# An antibody Fv against the helical face of V-type ATP synthase subunit F

The surface this antibody covers is a mostly helical face of V-type ATP synthase subunit F from Bacillota. It combines a hydrophobic patch of leucines and a valine with many acidic side chains and a few basic ones.

Target sequence: MPKYKIAVIGDKDSILGFKTIGVDTYPVTSSEEALAVLKKLAASDCGVIFLTEELAGELEDVVNELNKRFLPAVVLIPNSKGTLGIGIDQIKKNVEKAIGADILFRKEG

Starting Fv: VH: QVQLVQSGAEVKKPGSSVKVSCKASGGTDEFVRFHWVRQAPGQGLEYLGYISLSSLSTNYNEKFKGRVTITADKSTSTAYMELSSLRSEDTAVYYCARMPLYDSPRSTEYWGQGTMVTVSS VL: DVVMTQSPLSLPVTLGQPASISCRSSQSLLRNKNSYALYWFQQRPGQSPRRLIYKASNRDSGVPDRFSGSGSGTDFTLKISRVEAEDVGVYYCMQSKKFPETFGQGTKLEIK

Predicted structure:
Amino acid sequence: MPKYKIAVIGDKDSILGFKTIGVDTYPVTSSEEALAVLKKLAASDCGVIFLTEELAGELEDVVNELNKRFLPAVVLIPNSKGTLGIGIDQIKKNVEKAIGADILFRKEG
Amino acid sequence: QVQLVQSGAEVKKPGSSVKVSCKASGGTDEFVRFHWVRQAPGQGLEYLGYISLSSLSTNYNEKFKGRVTITADKSTSTAYMELSSLRSEDTAVYYCARMPLYDSPRSTEYWGQGTMVTVSS
Amino acid sequence: DVVMTQSPLSLPVTLGQPASISCRSSQSLLRNKNSYALYWFQQRPGQSPRRLIYKASNRDSGVPDRFSGSGSGTDFTLKISRVEAEDVGVYYCMQSKKFPETFGQGTKLEIK
Repeated sequence: MPKYKIAVIGDKDSILGFKTIGVDTYPVTSSEEALAVLKKLAASDCGVIFLTEELAGELEDVVNELNKRFLPAVVLIPNSKGTLGIGIDQIKKNVEKAIGADILFRKEG
Repeated sequence: QVQLVQSGAEVKKPGSSVKVSCKASGGTDEFVRFHWVRQAPGQGLEYLGYISLSSLSTNYNEKFKGRVTITADKSTSTAYMELSSLRSEDTAVYYCARMPLYDSPRSTEYWGQGTMVTVSS
Repeated sequence: DVVMTQSPLSLPVTLGQPASISCRSSQSLLRNKNSYALYWFQQRPGQSPRRLIYKASNRDSGVPDRFSGSGSGTDFTLKISRVEAEDVGVYYCMQSKKFPETFGQGTKLEIK
């Protein structure tokens, strides 16, 4: 069975709950910081990277290039400001849905 | 701190092929594209295509319609451009440029020194 | 292909005076919101090109602040507030909105 790590990159508030379900969290405050983390994770055994939408705006070409590869899958997630009070159960469901969909239908890069 | 060094000048006959290398030394960020641009004597710049080092995906200017092939070797951070079925109008200086996928005040583009390719009968 | 038209093609300038180069595209270069896929390059005599401006108005690292870019849609301008001897060369605009990237014809800047 292949093993892979799951990571999330974003502002602290948007990603805080991901720790509770075994996702490696990378709090950042700028797209430049997010890029540095993306490069590090792309060189690792990371299988899925969640990235908040606000940070992804200036990284579109990087995200597209990563998603041409077999791994990792980079998946955009909303920032927390529109979903105040998201519970742990909802975070788990969102992660499981994204992993299942992305892994099952991932294109060869 | 990155330097791009291209292969040396070449003299070719019409109908032949040329392969120009572009080796990056110093930094080896894979999230870059190698672009190829040429400049005929006394003329402006003309775009040939690119390769993305991370995915090795390419895109070619249709003007060269199957005559251009761009490849790269990730382990040596080297890009190659091959132009086949050479014509006299292909006489030019061929430049490679390495550019980050992310434009910012801190991102830096790098250019090779150029490779003169002369096509003459 | 997107056609890029520069004017003037020849630009003699007195040292210390301003210079302005116009670039017009055959279609809008708007990519995202207020982001334009328009770039300016400088090529000094005998040298490789060097990027000066990215996304229409952003100066690259190490480019003197006497260089500025502006414009929107299809009309773009590169300005040099005070021309120096080292500014001699050919200036190109380039678009990357629609592949293949295309360049303007070049503007040769010379000191009178």

All structures and outcomes here are computed rather than measured, with each swap judged by how a structure predictor rates the interface. H: and L: mark the antibody's heavy and light chains, and residues without a prefix belong to the target. Numbering runs sequentially along each chain.

At the start, CDR-H3 lays H:L101 and H:Y102 against the helices and pairs H:R106 with E32. In CDR-H1, H:F31 rests on K39 and L66, while H:D29 and H:E30 form salt bridges with K39 and R69, respectively. Serines in CDR-H2 hydrogen-bond to E65 and K68, and L:R31 pairs with D61. Each step modifies the parent, meaning the best design so far.

## Step 1: H:L101I and H:R106Y

Together, H:L101I and H:R106Y rank about level with the parent, which is kept. Isoleucine still meets V62 and E65 but no longer D61, and tyrosine gives up the salt bridge to E32. Neighbouring contacts shift too, with hydrogen bonds gained to R69 and K39 and one lost to K68, so gains may offset losses.

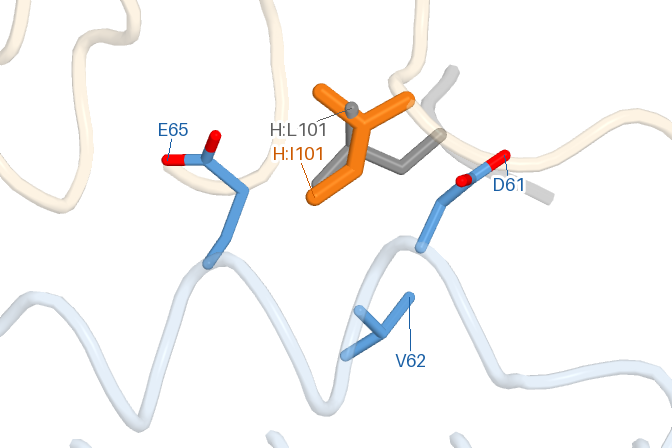
H:L101I beside D61, V62 and E65, with the old side chain in gray, the new one in orange and target residues in blue. The close-ups each come from a single predicted structure, whose polar contacts are dashed; only those that persist from model to model count as bonds in the text.

## Step 2: H:S57R

H:S57R is expected to hurt and is dropped. The CDR-H2 serine hydrogen-bonds to K68, whereas arginine only lies against it. A bulky positive group is probably a poor neighbour for that lysine.

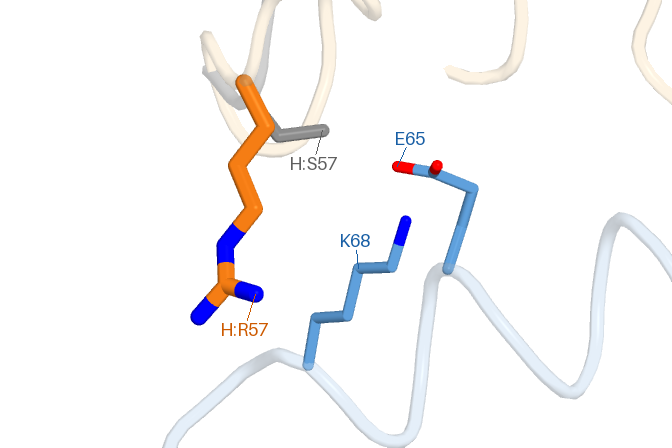
H:S57R with target residues E65 and K68.

## Step 3: H:Y102M and H:R106T

The pair H:Y102M and H:R106T ranks better and becomes the parent. Methionine keeps the tyrosine's contacts with S31, L35, E58 and L59 and adds E32. Threonine loses the E32 salt bridge, but H:S104 now touches E32 and L:K55 pairs with E58. A flexible hydrophobic chain may fit around the two leucines more easily than a ring, though this step alone cannot separate the swaps.

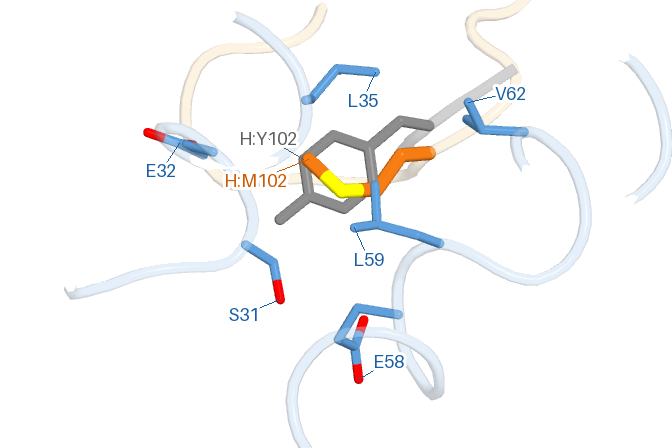
H:Y102M among S31, E32, L35, E58, L59 and V62.

## Step 4: H:T106R

Restoring arginine with H:T106R leaves the ranking essentially unchanged, so the parent keeps threonine. Arginine regains the salt bridge to E32, where threonine has no lasting contact. Such a pair may barely repay the cost of shedding water. The tie also points to the methionine as the source of the previous gain.

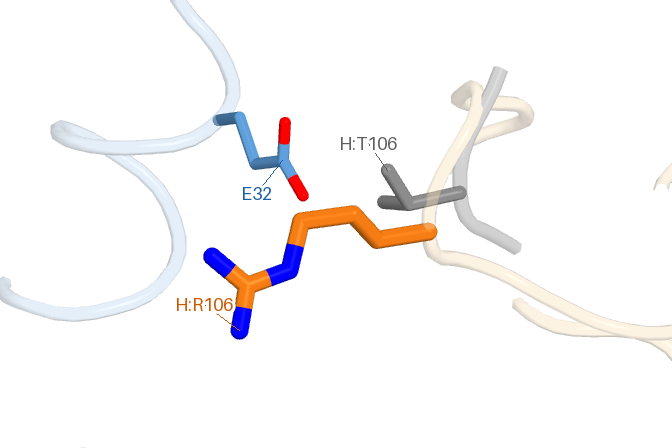
H:T106R next to target residue E32.

## Step 5: H:M102F, H:T106N and H:T108E

The combination of H:M102F, H:T106N and H:T108E is disfavored by the calculation and set aside. Phenylalanine touches the same residues as methionine, and the other two CDR-H3 positions stay clear of the target. The bridge from L:K55 to E58 disappears. The rigid ring or the added negative charge near an acidic surface could be responsible.

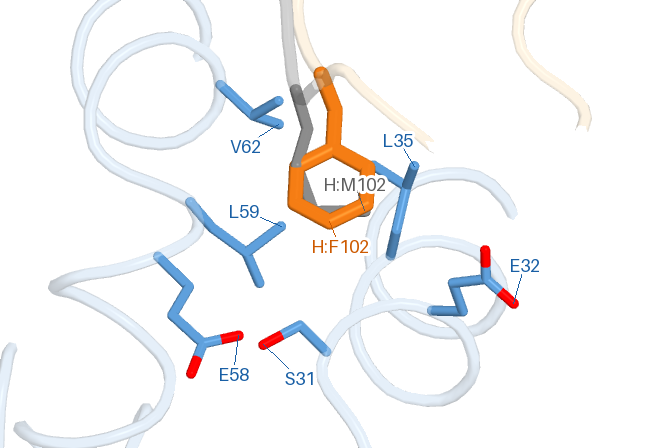
H:M102F among S31, E32, L35, E58, L59 and V62.

## Step 6: H:D29R

With H:D29R, the Fv is expected to be a weaker binder, and the parent stands. Aspartate forms a salt bridge with K39, while arginine finds no stable partner. Reversing the charge removes an attraction, which is the likely cost.

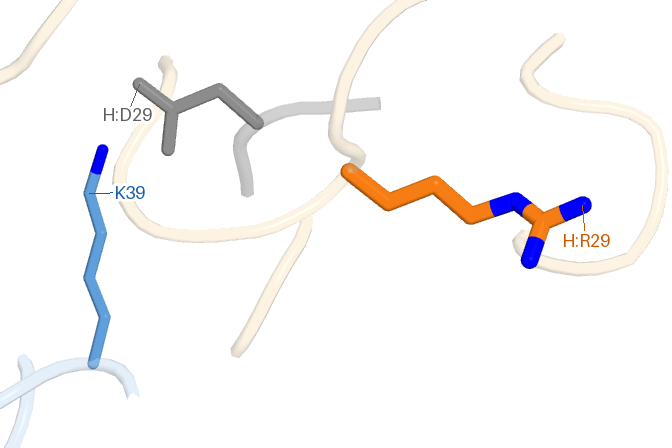
H:D29R near target residue K39.

## Step 7: H:F34Y, L:S35T and L:E101D

H:F34Y, L:S35T and L:E101D are predicted to be tolerated, with no gain, and are not carried forward. All three are conservative swaps, and none of these positions holds a steady contact with the target before or after.

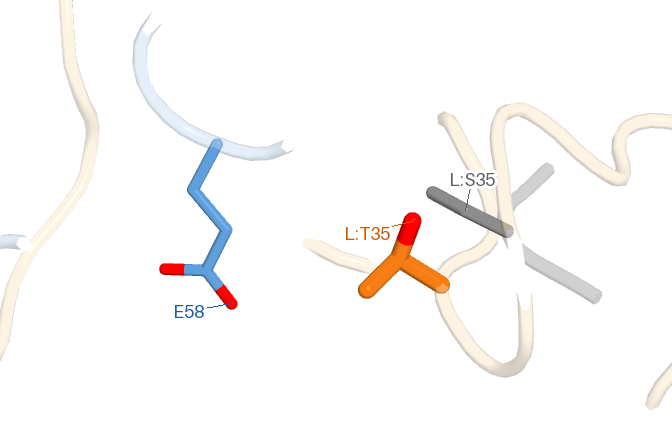
L:S35T with target residue E58.

## Step 8: H:S52N

H:S52N makes no appreciable difference to the ranking, and serine stays. Asparagine both hydrogen-bonds to E65 and lies against it, as serine does. Nearby, E65 loses its links to H:R33 and H:S54 but gains a backbone hydrogen bond with H:S55, while H:S54 bonds to R69. This polar network seems able to rearrange at little net cost.

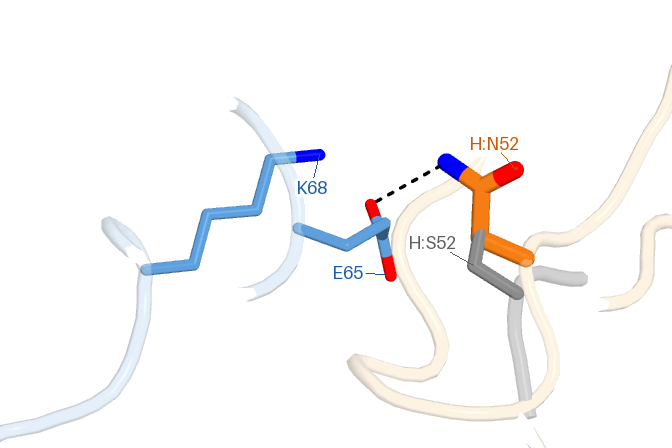
H:S52N beside E65 and K68.

## Step 9: H:D29T and L:N32T

H:D29T with L:N32T ranks worse, and neither is kept. The light-chain threonine settles against G57, where asparagine only grazes E60. On the heavy chain, the K39 salt bridge goes, as does the hydrogen bond from H:S54 to E65. The swaps are not separated here, but losing the K39 pair would fit the result of step 6.

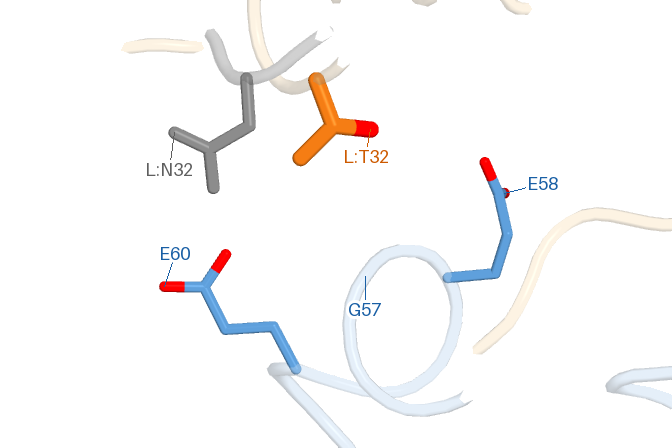
L:N32T near G57, E58 and E60.

## Step 10: H:R33H and H:T106Y

Combining H:R33H and H:T106Y is predicted to be severely damaging, so the parent remains. H:R33 bridges both D61 and E65, whereas the shorter, mostly neutral histidine manages only a hydrogen bond to E65. H:S52 and H:S54 also lose contacts with E65. Neither threonine nor tyrosine at H:106 engages the target, making the loss of the arginine the likelier cause, although it is not tested alone.

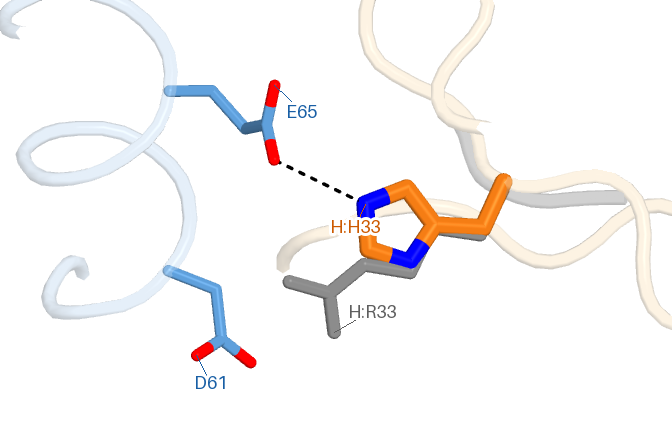
H:R33H with target residues D61 and E65.

## Step 11: H:M99R, H:T106R and L:A37Q

H:M99R, H:T106R and L:A37Q are together favored by the calculation, and all three enter the parent. H:R106 recovers the E32 salt bridge, while L:K55 loses its bridge to E58. The other two positions make no steady target contact in either form. Since H:T106R alone is neutral in step 4, the contacts do not explain this gain.

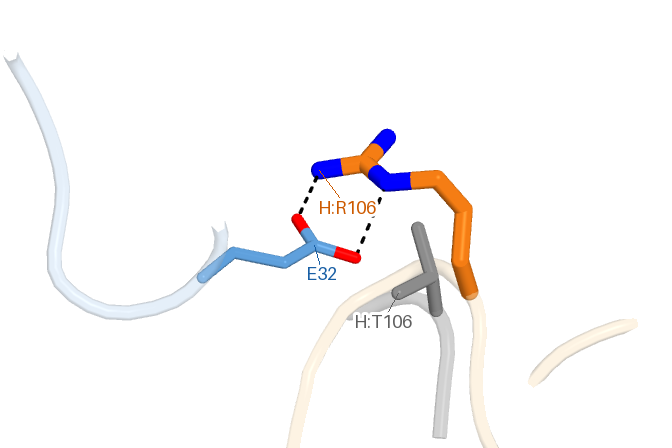
H:T106R and target residue E32.

## Step 12: H:S57G, H:R106T and L:E101N

The variant with H:S57G, H:R106T and L:E101N roughly ties with the parent and is not adopted. Glycine drops the hydrogen bonds to E65 and K68, threonine drops the E32 bridge, and L:101 remains off the target. These contacts look dispensable, which suggests that the penalty in step 2 comes from adding arginine more than from removing serine.

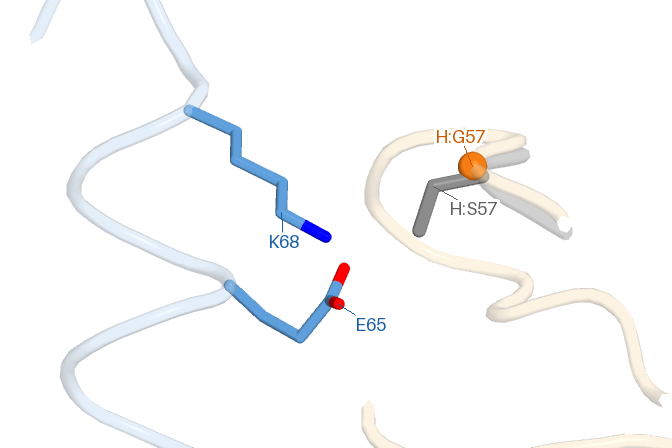
H:S57G beside E65 and K68.

## Step 13: H:M102S, H:R106Y and L:R31K

As a set, H:M102S, H:R106Y and L:R31K are expected to hurt and are discarded. Serine only brushes L35, E58, L59 and V62, giving up the methionine's close packing. Tyrosine loses E32, and lysine pairs with E60 alone, where L:R31 reaches both E60 and D61. Given the tolerance seen at H:106, the lost packing and the lost D61 bridge are the main suspects.

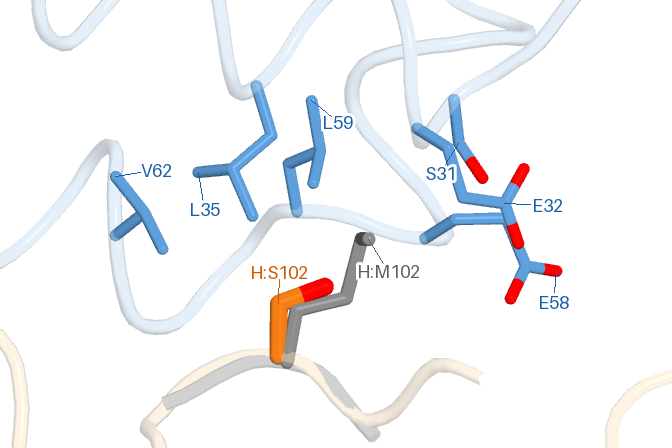
H:M102S among S31, E32, L35, E58, L59 and V62.

## Step 14: H:S54L

H:S54L is predicted to be advantageous and is carried forward. This CDR-H2 position trades a hydrogen bond to E65 for packing against E65, L66 and R69, and H:F31 now reaches V62 as well. Leucine probably extends the hydrophobic contact over L66 and the aliphatic stems of its charged neighbours, while E65 keeps other polar partners.

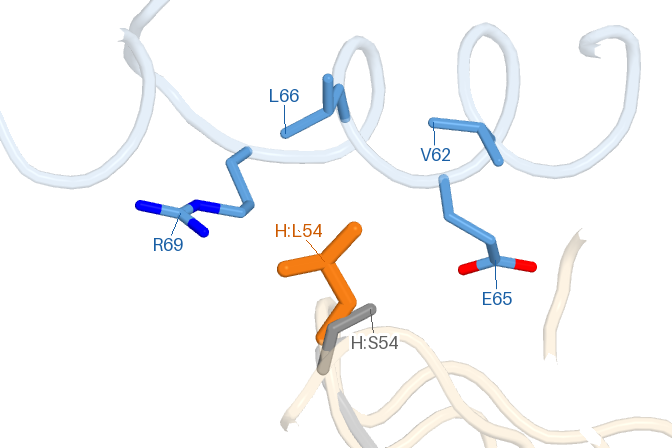
H:S54L with V62, E65, L66 and R69.

## Step 15: H:L101Y

H:L101Y ranks worse, so leucine is retained. Tyrosine contacts the same D61, V62 and E65, and H:E30 gains a salt bridge to R69, so the contacts do not account for the drop. The larger ring may simply fit less comfortably against the helix.

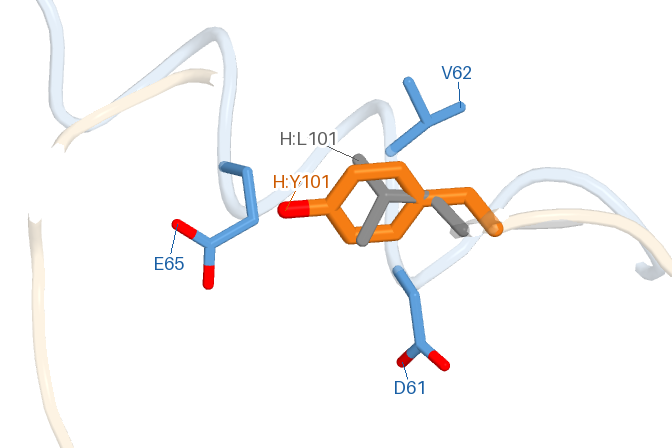
H:L101Y against D61, V62 and E65.

## The best design and what this surface favors

The best design is the one from step 14, which ranks far better than the start and has a confidently predicted interface. It carries H:S54L, H:M99R, H:Y102M and L:A37Q, with H:R106 as at the start.

Final Fv: VH: QVQLVQSGAEVKKPGSSVKVSCKASGGTDEFVRFHWVRQAPGQGLEYLGYISLLSLSTNYNEKFKGRVTITADKSTSTAYMELSSLRSEDTAVYYCARRPLMDSPRSTEYWGQGTMVTVSS VL: DVVMTQSPLSLPVTLGQPASISCRSSQSLLRNKNSYQLYWFQQRPGQSPRRLIYKASNRDSGVPDRFSGSGSGTDFTLKISRVEAEDVGVYYCMQSKKFPETFGQGTKLEIK

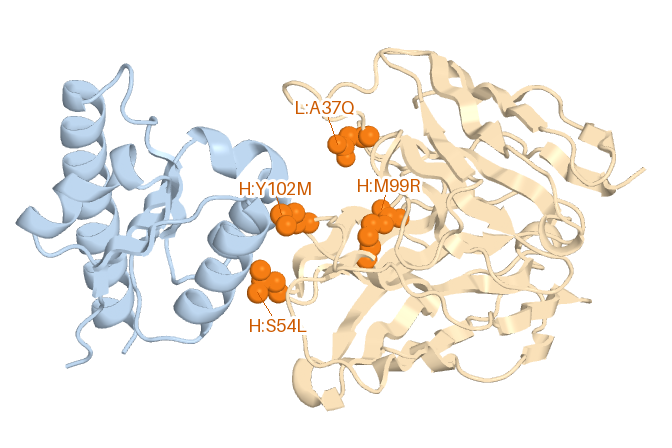
The final complex, with the target in pale blue, the binder in pale orange and side chains that differ from the start as orange spheres.

The predictions favor medium-sized, non-aromatic hydrophobic side chains at three positions: methionine at H:102 over L35 and L59, leucine at H:101 over V62, and leucine at H:54 over L66. H:F31 packs alongside, though it is never varied. Around these, they favor matched charges: aspartate at H:29 for K39, arginine at H:33 for D61 and E65, and arginine at L:31 for E60 and D61. The evidence for both arginines comes from combined swaps.

They leave more freedom at H:106, where the E32 salt bridge appears optional, and accept serine or asparagine at H:52 and serine or glycine at H:57. They disfavor arginine facing a target lysine at H:29 or H:57, and tyrosine at H:101. Less certainly, they also argue against an aromatic ring or a very small side chain at H:102.